# Nanobody mutations against a bacterial DUF4326 domain-containing protein

Target, a bacterial DUF4326 domain-containing protein: MPERIQLRRTKGWRKPEGAIVVTRGTKWGNPFVITHVVPTEWWVMDVKYADATSAHEASVDRYREYLPTVPDLDVTELAGHDLACWCPLDQPCHADVLLELANGGAS

Starting nanobody, numbered sequentially along the chain: EVQLVESGGGLVQPGGSLTLSCAASGFTFRDFSMAWYRQAPGKKRELVAYILIDGTTLYMKSVKGRFTISRDNAKNSVYLQMNSLRAEDTAVYYCAAIDDDDDYAYWGQGTLVTVSS

Predicted starting complex, target first:
Amino acid sequence: MPERIQLRRTKGWRKPEGAIVVTRGTKWGNPFVITHVVPTEWWVMDVKYADATSAHEASVDRYREYLPTVPDLDVTELAGHDLACWCPLDQPCHADVLLELANGGAS
Amino acid sequence: EVQLVESGGGLVQPGGSLTLSCAASGFTFRDFSMAWYRQAPGKKRELVAYILIDGTTLYMKSVKGRFTISRDNAKNSVYLQMNSLRAEDTAVYYCAAIDDDDDYAYWGQGTLVTVSS
Repeated sequence: MPERIQLRRTKGWRKPEGAIVVTRGTKWGNPFVITHVVPTEWWVMDVKYADATSAHEASVDRYREYLPTVPDLDVTELAGHDLACWCPLDQPCHADVLLELANGGAS
Repeated sequence: EVQLVESGGGLVQPGGSLTLSCAASGFTFRDFSMAWYRQAPGKKRELVAYILIDGTTLYMKSVKGRFTISRDNAKNSVYLQMNSLRAEDTAVYYCAAIDDDDDYAYWGQGTLVTVSS
């Protein structure tokens, strides 16, 4: 089963061969950015959220709605590949949406 | 201090053209992806066009073929050429600088585009 991989900067860590990077440096990046102006304020675009978790959940929900509106993003390109992003594995990430949609399953 | 300053908005007839500009300062421009977003009255802010560090561009379906995003790293500027404008393109347009690594973005103040017959 393809899975989400957390990119690391630690010495000796290398991305597994065949994994596709889906960070914001690629066309797969999540454009519904979370802005953290001060430690207690979490924004997704122009909307404020109570905490980091609710902001991350909202951003991922927006990403799910966004994908079908962009003709050049064909998720079938990702089928069968692990997806690499910076997000901690215990947090919501747009890569979870990409895995779900690319590998033929509603969760 | 980071600043993004949009310009070029105004009133235009359907079928017309406008060029939006965004001048950036206070950060290393070439290290950021740049985007234009828009927000029509009563609507959520939505992505319009996105230009990655490597020059790759993405457009929402409703503007693809009519709008062109470009960047000039020497001038710390990003542009949106808008052609064949329609009433539904009426919105406040925002420039944004988007960090590749994490949950960080800078926003401009917005420039109003009104398309009215």

All structures here are computed, so every effect on binding is a prediction rather than a measurement.

## CDR3 and the CDR2 position 58

With tyrosine 104 to arginine and alanine 105 to arginine in the binder, the complex is predicted to be less stable. In the parent sequence, Ala105 rests against target Val33, while Tyr104 only grazes the target. A long, charged side chain may fit poorly beside that valine, but the variant yields no reliable pose and is dropped.

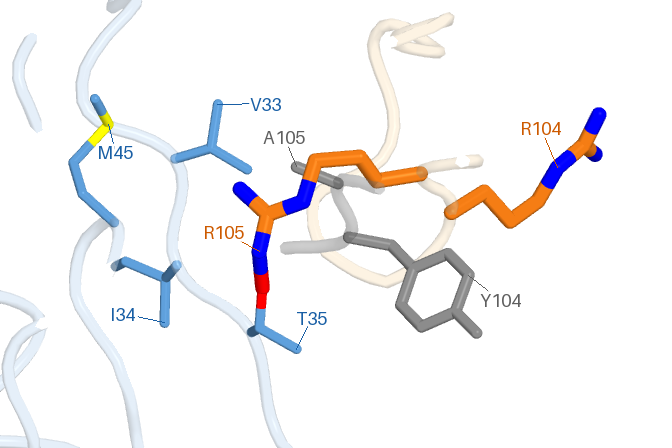
Arginines at 104 and 105 with target Val33, Ile34 and Thr35; old side chains are gray, new ones orange and target residues blue. These views use one predicted model apiece and draw its polar contacts as dashes; the text counts only contacts that most of the models share.

Leucine 58 to lysine with isoleucine 98 to leucine falls far short of the parent sequence in predicted binding. Leu58 normally lies against target Lys27, Val70 and Leu73, and Ile98 against target Arg24. The new pose is uncertain, though a positive charge plausibly suits neither the hydrophobic pair nor the neighbouring lysine.

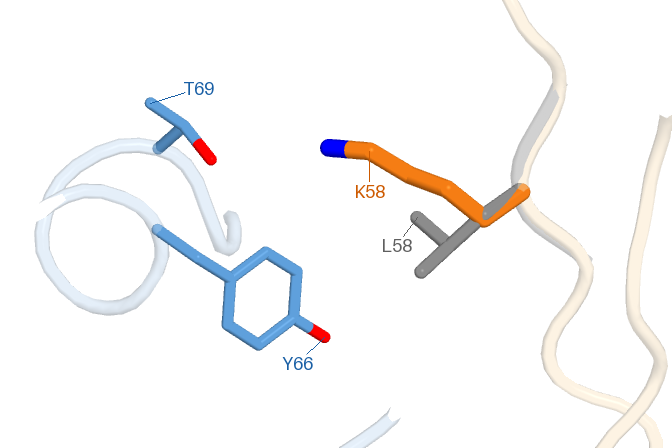
Leucine 58 to lysine near target Tyr66 and Thr69, with the old binder superposed on the new pose.

Against the parent sequence, leucine 58 to tyrosine with aspartate 102 to asparagine is expected to lose heavily on binding. Asp102 hardly reaches target Arg24, so suspicion falls on position 58, where a rigid ring may be too bulky. No dependable pose confirms this.

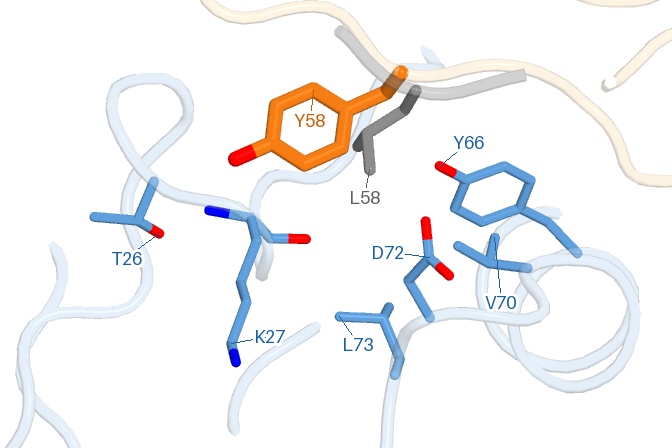
Leucine 58 to tyrosine among target Lys27, Val70 and Leu73.

Aspartate 101 to tyrosine with aspartate 103 to threonine makes little difference to predicted complex formation. Position 101 trades a salt bridge with target Arg9 for packing on target Trp86, and position 103 loosens from target Ile34. Binder Lys44 also escapes the like charge of target Arg62. These effects may cancel, and the parent sequence stays.

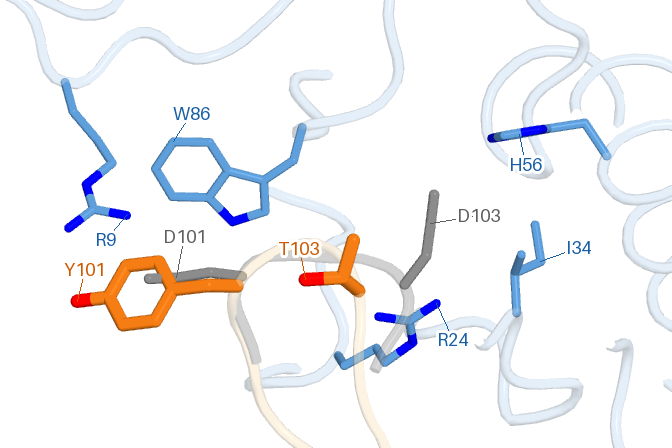
Aspartate 101 to tyrosine and aspartate 103 to threonine, with target Arg9, Ile34 and Trp86.

## The loops facing target Arg9, Arg24 and Gly25

If the binder acquires isoleucine 53 to proline, aspartate 54 to leucine and aspartate 101 to glutamate, the modelled complex is about as stable as before. Positions 53 and 54, previously without steady contacts, now cover target Arg24 to Thr26. Glu101 keeps the bridge to target Arg9 and reaches target Trp86. The pose differs, however, and the added contacts bring no net benefit, so nothing is kept.

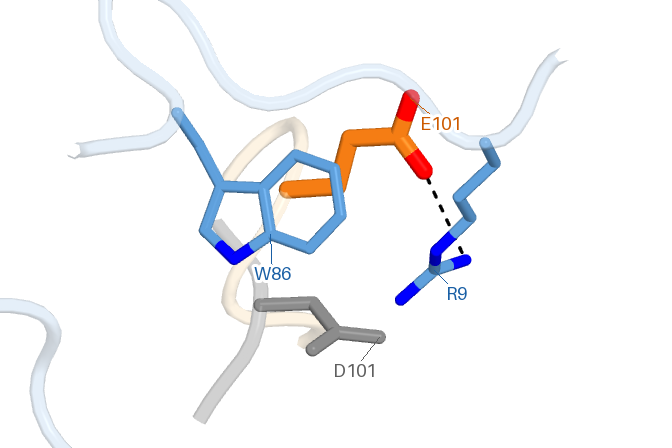
Aspartate 101 to glutamate beside target Arg9 and Trp86.

Tyrosine 50 to lysine with aspartate 102 to asparagine roughly matches the parent sequence in the predictions. Lys50 takes over the tyrosine's hydrogen bond to the backbone of target Arg24, which may explain the tolerance. Asn102 has no steady partner, while binder Asp100 gains a hydrogen bond and Asp103 a salt bridge to that arginine. Neither mutation is retained.

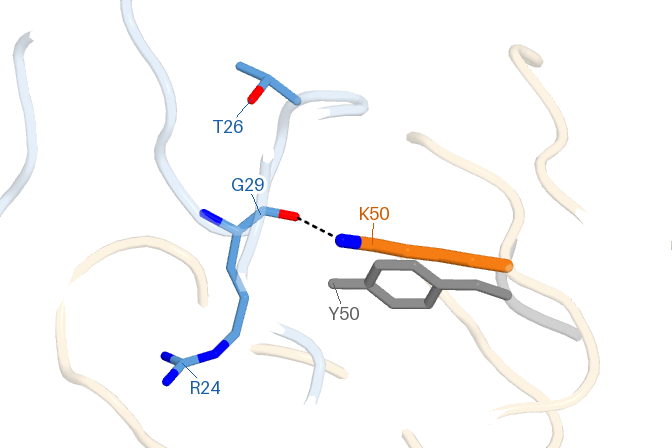
Tyrosine 50 to lysine with target Arg24, Thr26 and Gly29.

Compared with the parent sequence, arginine 30 to glutamate with aspartate 101 to proline loses on predicted binding. Binder Arg30 has no lasting contact, whereas Asp101 pairs with target Arg9. Proline removes that charge and restricts the backbone, a possible cause that the unresolved pose leaves open.

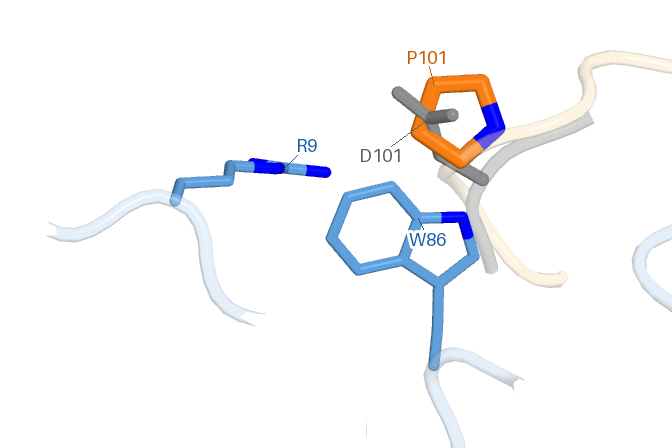
Aspartate 101 to proline near target Arg9 and Trp86.

Aspartate 102 to tyrosine with aspartate 103 to tyrosine leaves computed complex formation about level. The backbones of Tyr102 and Tyr104 gain hydrogen bonds to target Arg24, and Tyr103 touches target His56 as well as Ile34. The contacts do not explain why this fails to help, and the parent sequence stands.

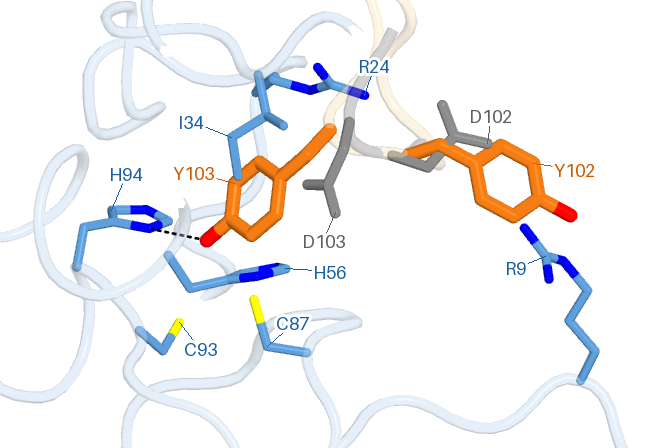
Tyrosines replacing aspartates 102 and 103, with target Arg24, Ile34 and His56.

Given serine 33 to asparagine, isoleucine 53 to tyrosine and aspartate 100 to leucine, the complex is predicted to be far more stable. Asn33 hydrogen-bonds to the backbone of target Arg24, which serine scarcely reaches, and Tyr53 settles on target Gly25. Leu100 gives up aspartate's hydrogen bond to that glycine and lies against target Arg24. Elsewhere, binder Tyr50 and Ile98 shift from target Arg24 to Pro31, and binder Lys44 gains a salt bridge with target Glu65. Better packing around this loop may reseat the binder, though no mutation can be credited alone. All three enter the parent sequence.

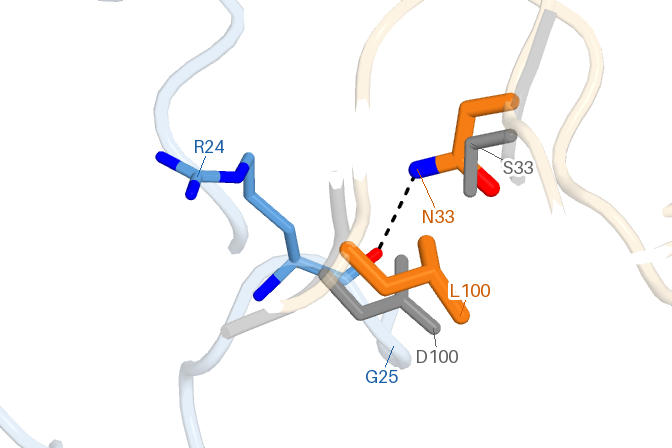
Aspartate 100 to leucine and serine 33 to asparagine at target Arg24 and Gly25.

Leucine 100 to aspartate with aspartate 101 to tyrosine greatly underperforms the new parent sequence in modelled binding. Asp100 still meets target Arg24, and Tyr101 finds target Trp86. However, binder Tyr50 and Ile98 leave target Pro31, and the Asp99 backbone loses its hydrogen bond to target Arg24. Leucine may therefore help hold its neighbours in place.

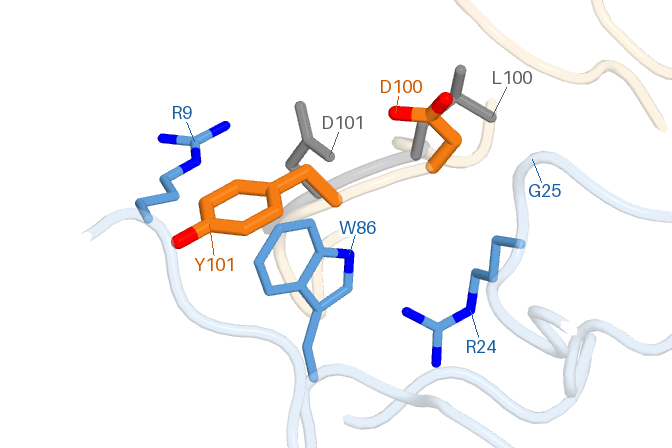
Leucine 100 to aspartate and aspartate 101 to tyrosine, with target Arg24, Gly25 and Trp86.

## CDR contacts around target Arg24 to Pro31

Against the parent sequence, asparagine 33 to threonine, tyrosine 50 to glutamine and leucine 58 to valine together are predicted to lose by a wide margin. Thr33 lacks the hydrogen bond to target Arg24, and Gln50 only brushes target Pro31. Val58 retains target Lys27 but loses Val70 and Leu73. Each replacement is shorter or smaller, suggesting a shared problem of reach.

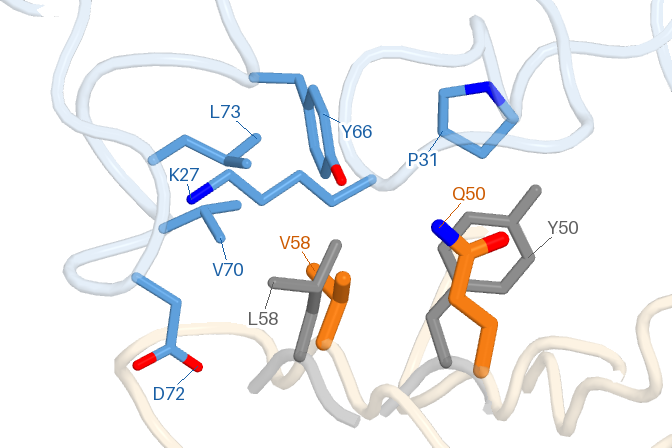
Leucine 58 to valine and tyrosine 50 to glutamine, with target Lys27, Pro31, Val70 and Leu73.

Aspartate 101 to tyrosine with aspartate 102 to tyrosine brings a predicted gain in complex formation. The contacts hardly explain it: position 101 remains peripheral, now also skimming target Trp86, and position 102 keeps its backbone hydrogen bond to target Arg24. Reducing crowded negative charge in CDR3 may help. Both tyrosines carry forward.

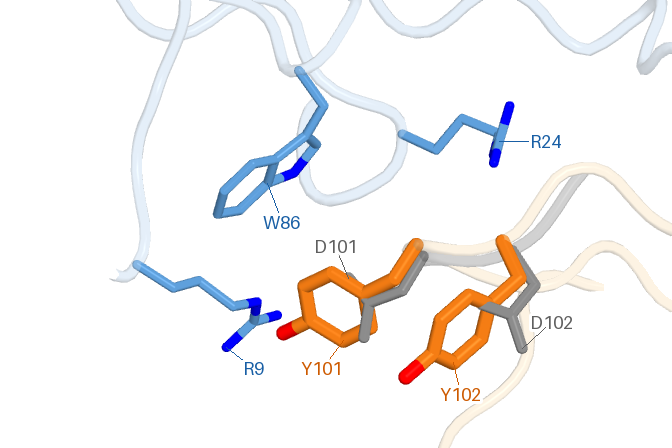
Tyrosines replacing aspartates 101 and 102, near target Arg9, Arg24 and Trp86.

With isoleucine 98 to asparagine and tyrosine 101 to serine, the complex is expected to be less stable. Position 98 moves from target Pro31 to Val33, Ser101 only skims target Arg24, and binder Gln39 loses its hydrogen bond to target Asp46. A polar amide may be a poor partner for this nonpolar patch, although the serine could also contribute.

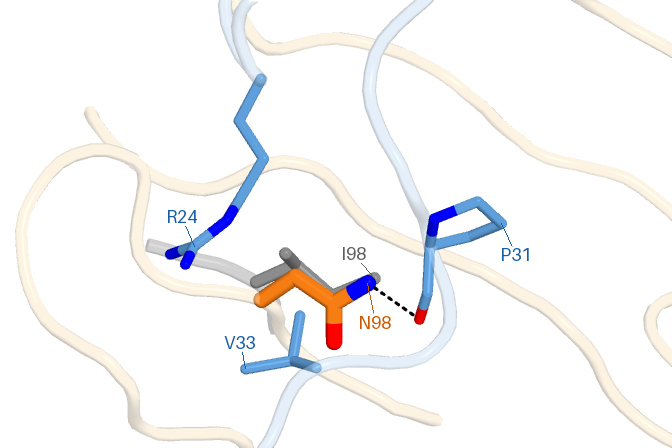
Isoleucine 98 to asparagine with target Arg24, Pro31 and Val33.

Leucine 52 to arginine with tyrosine 101 to methionine trails far behind the parent sequence in computed binding. Leu52 ordinarily sits on target Thr26, so arginine would bring bulk and positive charge near target Arg24 and Lys27. Repulsion is plausible, but the variant cannot be placed reliably.

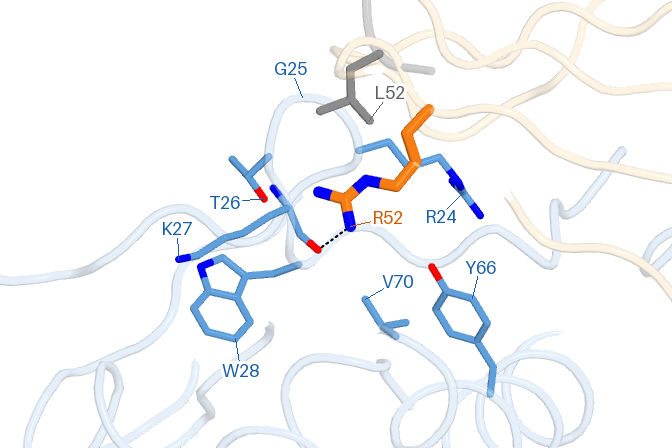
Leucine 52 to arginine near target Arg24, Thr26 and Lys27.

Relative to the parent sequence, phenylalanine 32 to tyrosine, leucine 100 to aspartate and aspartate 103 to asparagine lose heavily on predicted binding. Binder position 32 makes no steady contact either way. Asp100 adds hydrogen bonds to the backbone of target Arg24 and Gly25, while Asn103 reduces a salt bridge with that arginine to a hydrogen bond. Binder Lys44 parts from target Glu65 and Ile98 from target Pro31, losses the new bonds apparently cannot offset.

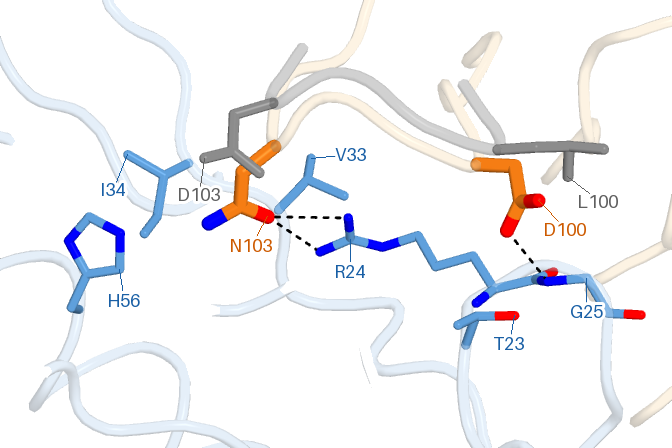
Aspartate 103 to asparagine and leucine 100 to aspartate, with target Arg24, Gly25 and Ile34.

Asparagine 33 to tryptophan with leucine 52 to arginine causes a large loss in modelled complex formation. No trustworthy pose emerges. Tryptophan may be too large where asparagine bonds to the backbone of target Arg24, and arginine again replaces the leucine on target Thr26. Both Arg52 variants fare badly, though neither isolates it.

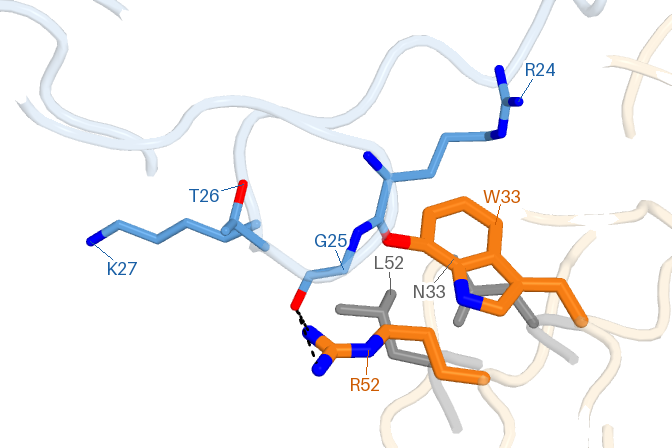
Leucine 52 to arginine and asparagine 33 to tryptophan along target Arg24 to Lys27.

If the binder takes tyrosine 53 to proline and leucine 100 to aspartate, the predicted complex is far less stable. Pro53 loses touch with target Gly25, while Asp100 hydrogen-bonds to target Thr23, Arg24 and Gly25. As in every return to Asp100, binder Ile98 leaves target Pro31 and Asp99 loses its bond to target Arg24. Local hydrogen bonds seem to matter less than the seating of the whole loop.

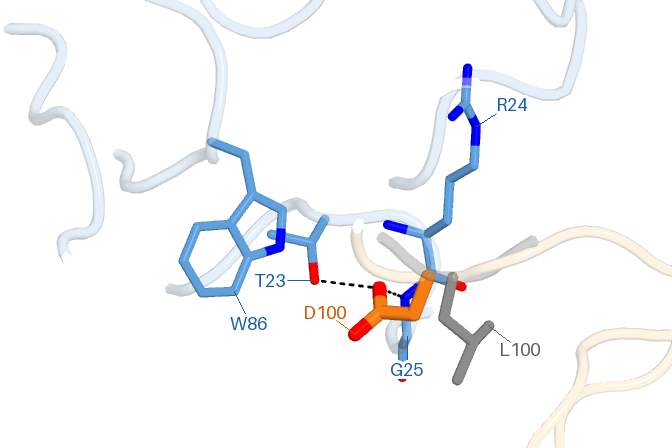
Leucine 100 to aspartate with target Thr23, Arg24 and Gly25.

## CDR3 along target Val33 to Val37

Isoleucine 98 to leucine with tyrosine 104 to arginine outperforms the parent sequence in predicted binding. Leu98 keeps target Pro31 and adds Val33. Where tyrosine makes only glancing contact, Arg104 lies on target Val37 and pairs backbone to backbone with target Ile34. Binder Asp103 pairs likewise with target His36, suggesting a strand-like fit that outweighs the lost bond between binder Gln39 and target Asp46. Both mutations are kept. Each appears earlier in a losing variant, with a different partner and parent sequence, so a combined loss need not condemn every member.

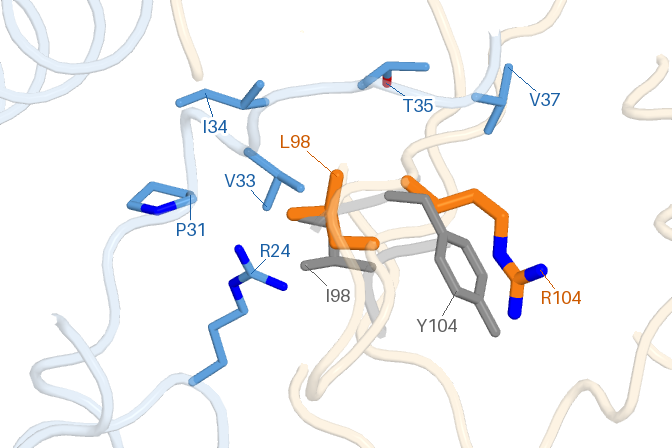
Tyrosine 104 to arginine and isoleucine 98 to leucine, with target Pro31, Val33, Ile34 and Val37.

Leucine 100 to glutamate with alanine 105 to tryptophan produces a large predicted loss in complex formation. In the parent sequence, Leu100 rests on target Arg24, and Ala105 tucks against target Val33 while its backbone bonds to target Thr35. The new pose is uncertain, but an acid at 100 and bulk at 105 both echo earlier losses. The variant is discarded.

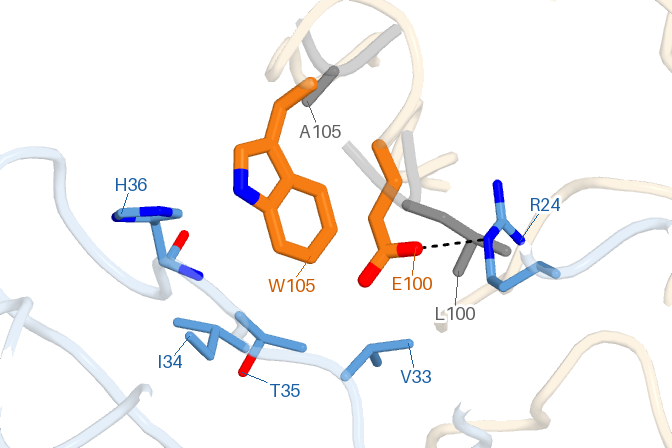
Alanine 105 to tryptophan and leucine 100 to glutamate near target Arg24, Val33 and Thr35, with the old binder superposed on the new pose.

## The whole interface

The best design overall: EVQLVESGGGLVQPGGSLTLSCAASGFTFRDFNMAWYRQAPGKKRELVAYILYDGTTLYMKSVKGRFTISRDNAKNSVYLQMNSLRAEDTAVYYCAALDLYYDRAYWGQGTLVTVSS

It carries Asn33, Tyr53, Leu98, Leu100, Tyr101, Tyr102 and Arg104. Its complex is modelled with confidence, and its predicted binding is far better than that of the starting nanobody.

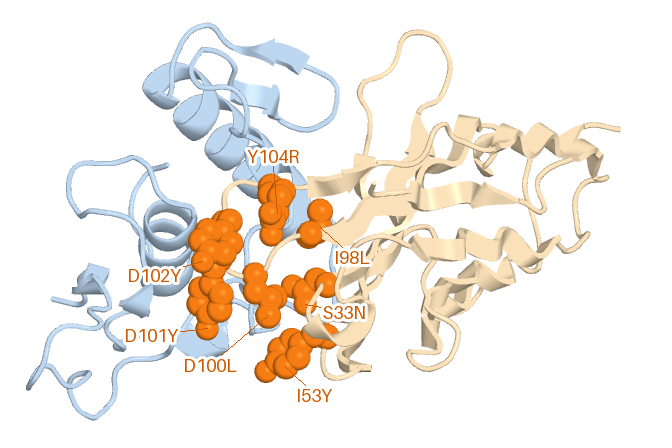
The final complex, with the target pale blue, the binder pale orange and side chains that differ from the start as orange spheres.

Around target Arg24 to Thr26, the predictions favor mostly uncharged binder side chains: Asn33 to hydrogen-bond with the backbone, and Leu52, Tyr53 and Leu100 to pack. Binder Asp103 supplies the arginine's countercharge, while tyrosines at 101 and 102 are preferred as a pair over aspartates.

The target's nonpolar patches favor hydrophobic partners of suitable size: Leu58 on target Val70 and Leu73, Tyr50 on target Pro31, and Leu98 across target Pro31 and Val33. Binder residues 103 to 105 bond through their backbone along target Ile34 to His36, with a long side chain at 104 and a small one at 105. The framework adds packing through Tyr37, Leu47 and Trp107 and salt bridges through Lys44, Arg45 and Lys64, although no variant tests these positions.

The predictions disfavor an acid at 100, arginine at 52, a polar residue at 98, bulk at 33 or 105, and charged, aromatic or shorter replacements at 58. Each of these preferences is inferred from mutations made in combination.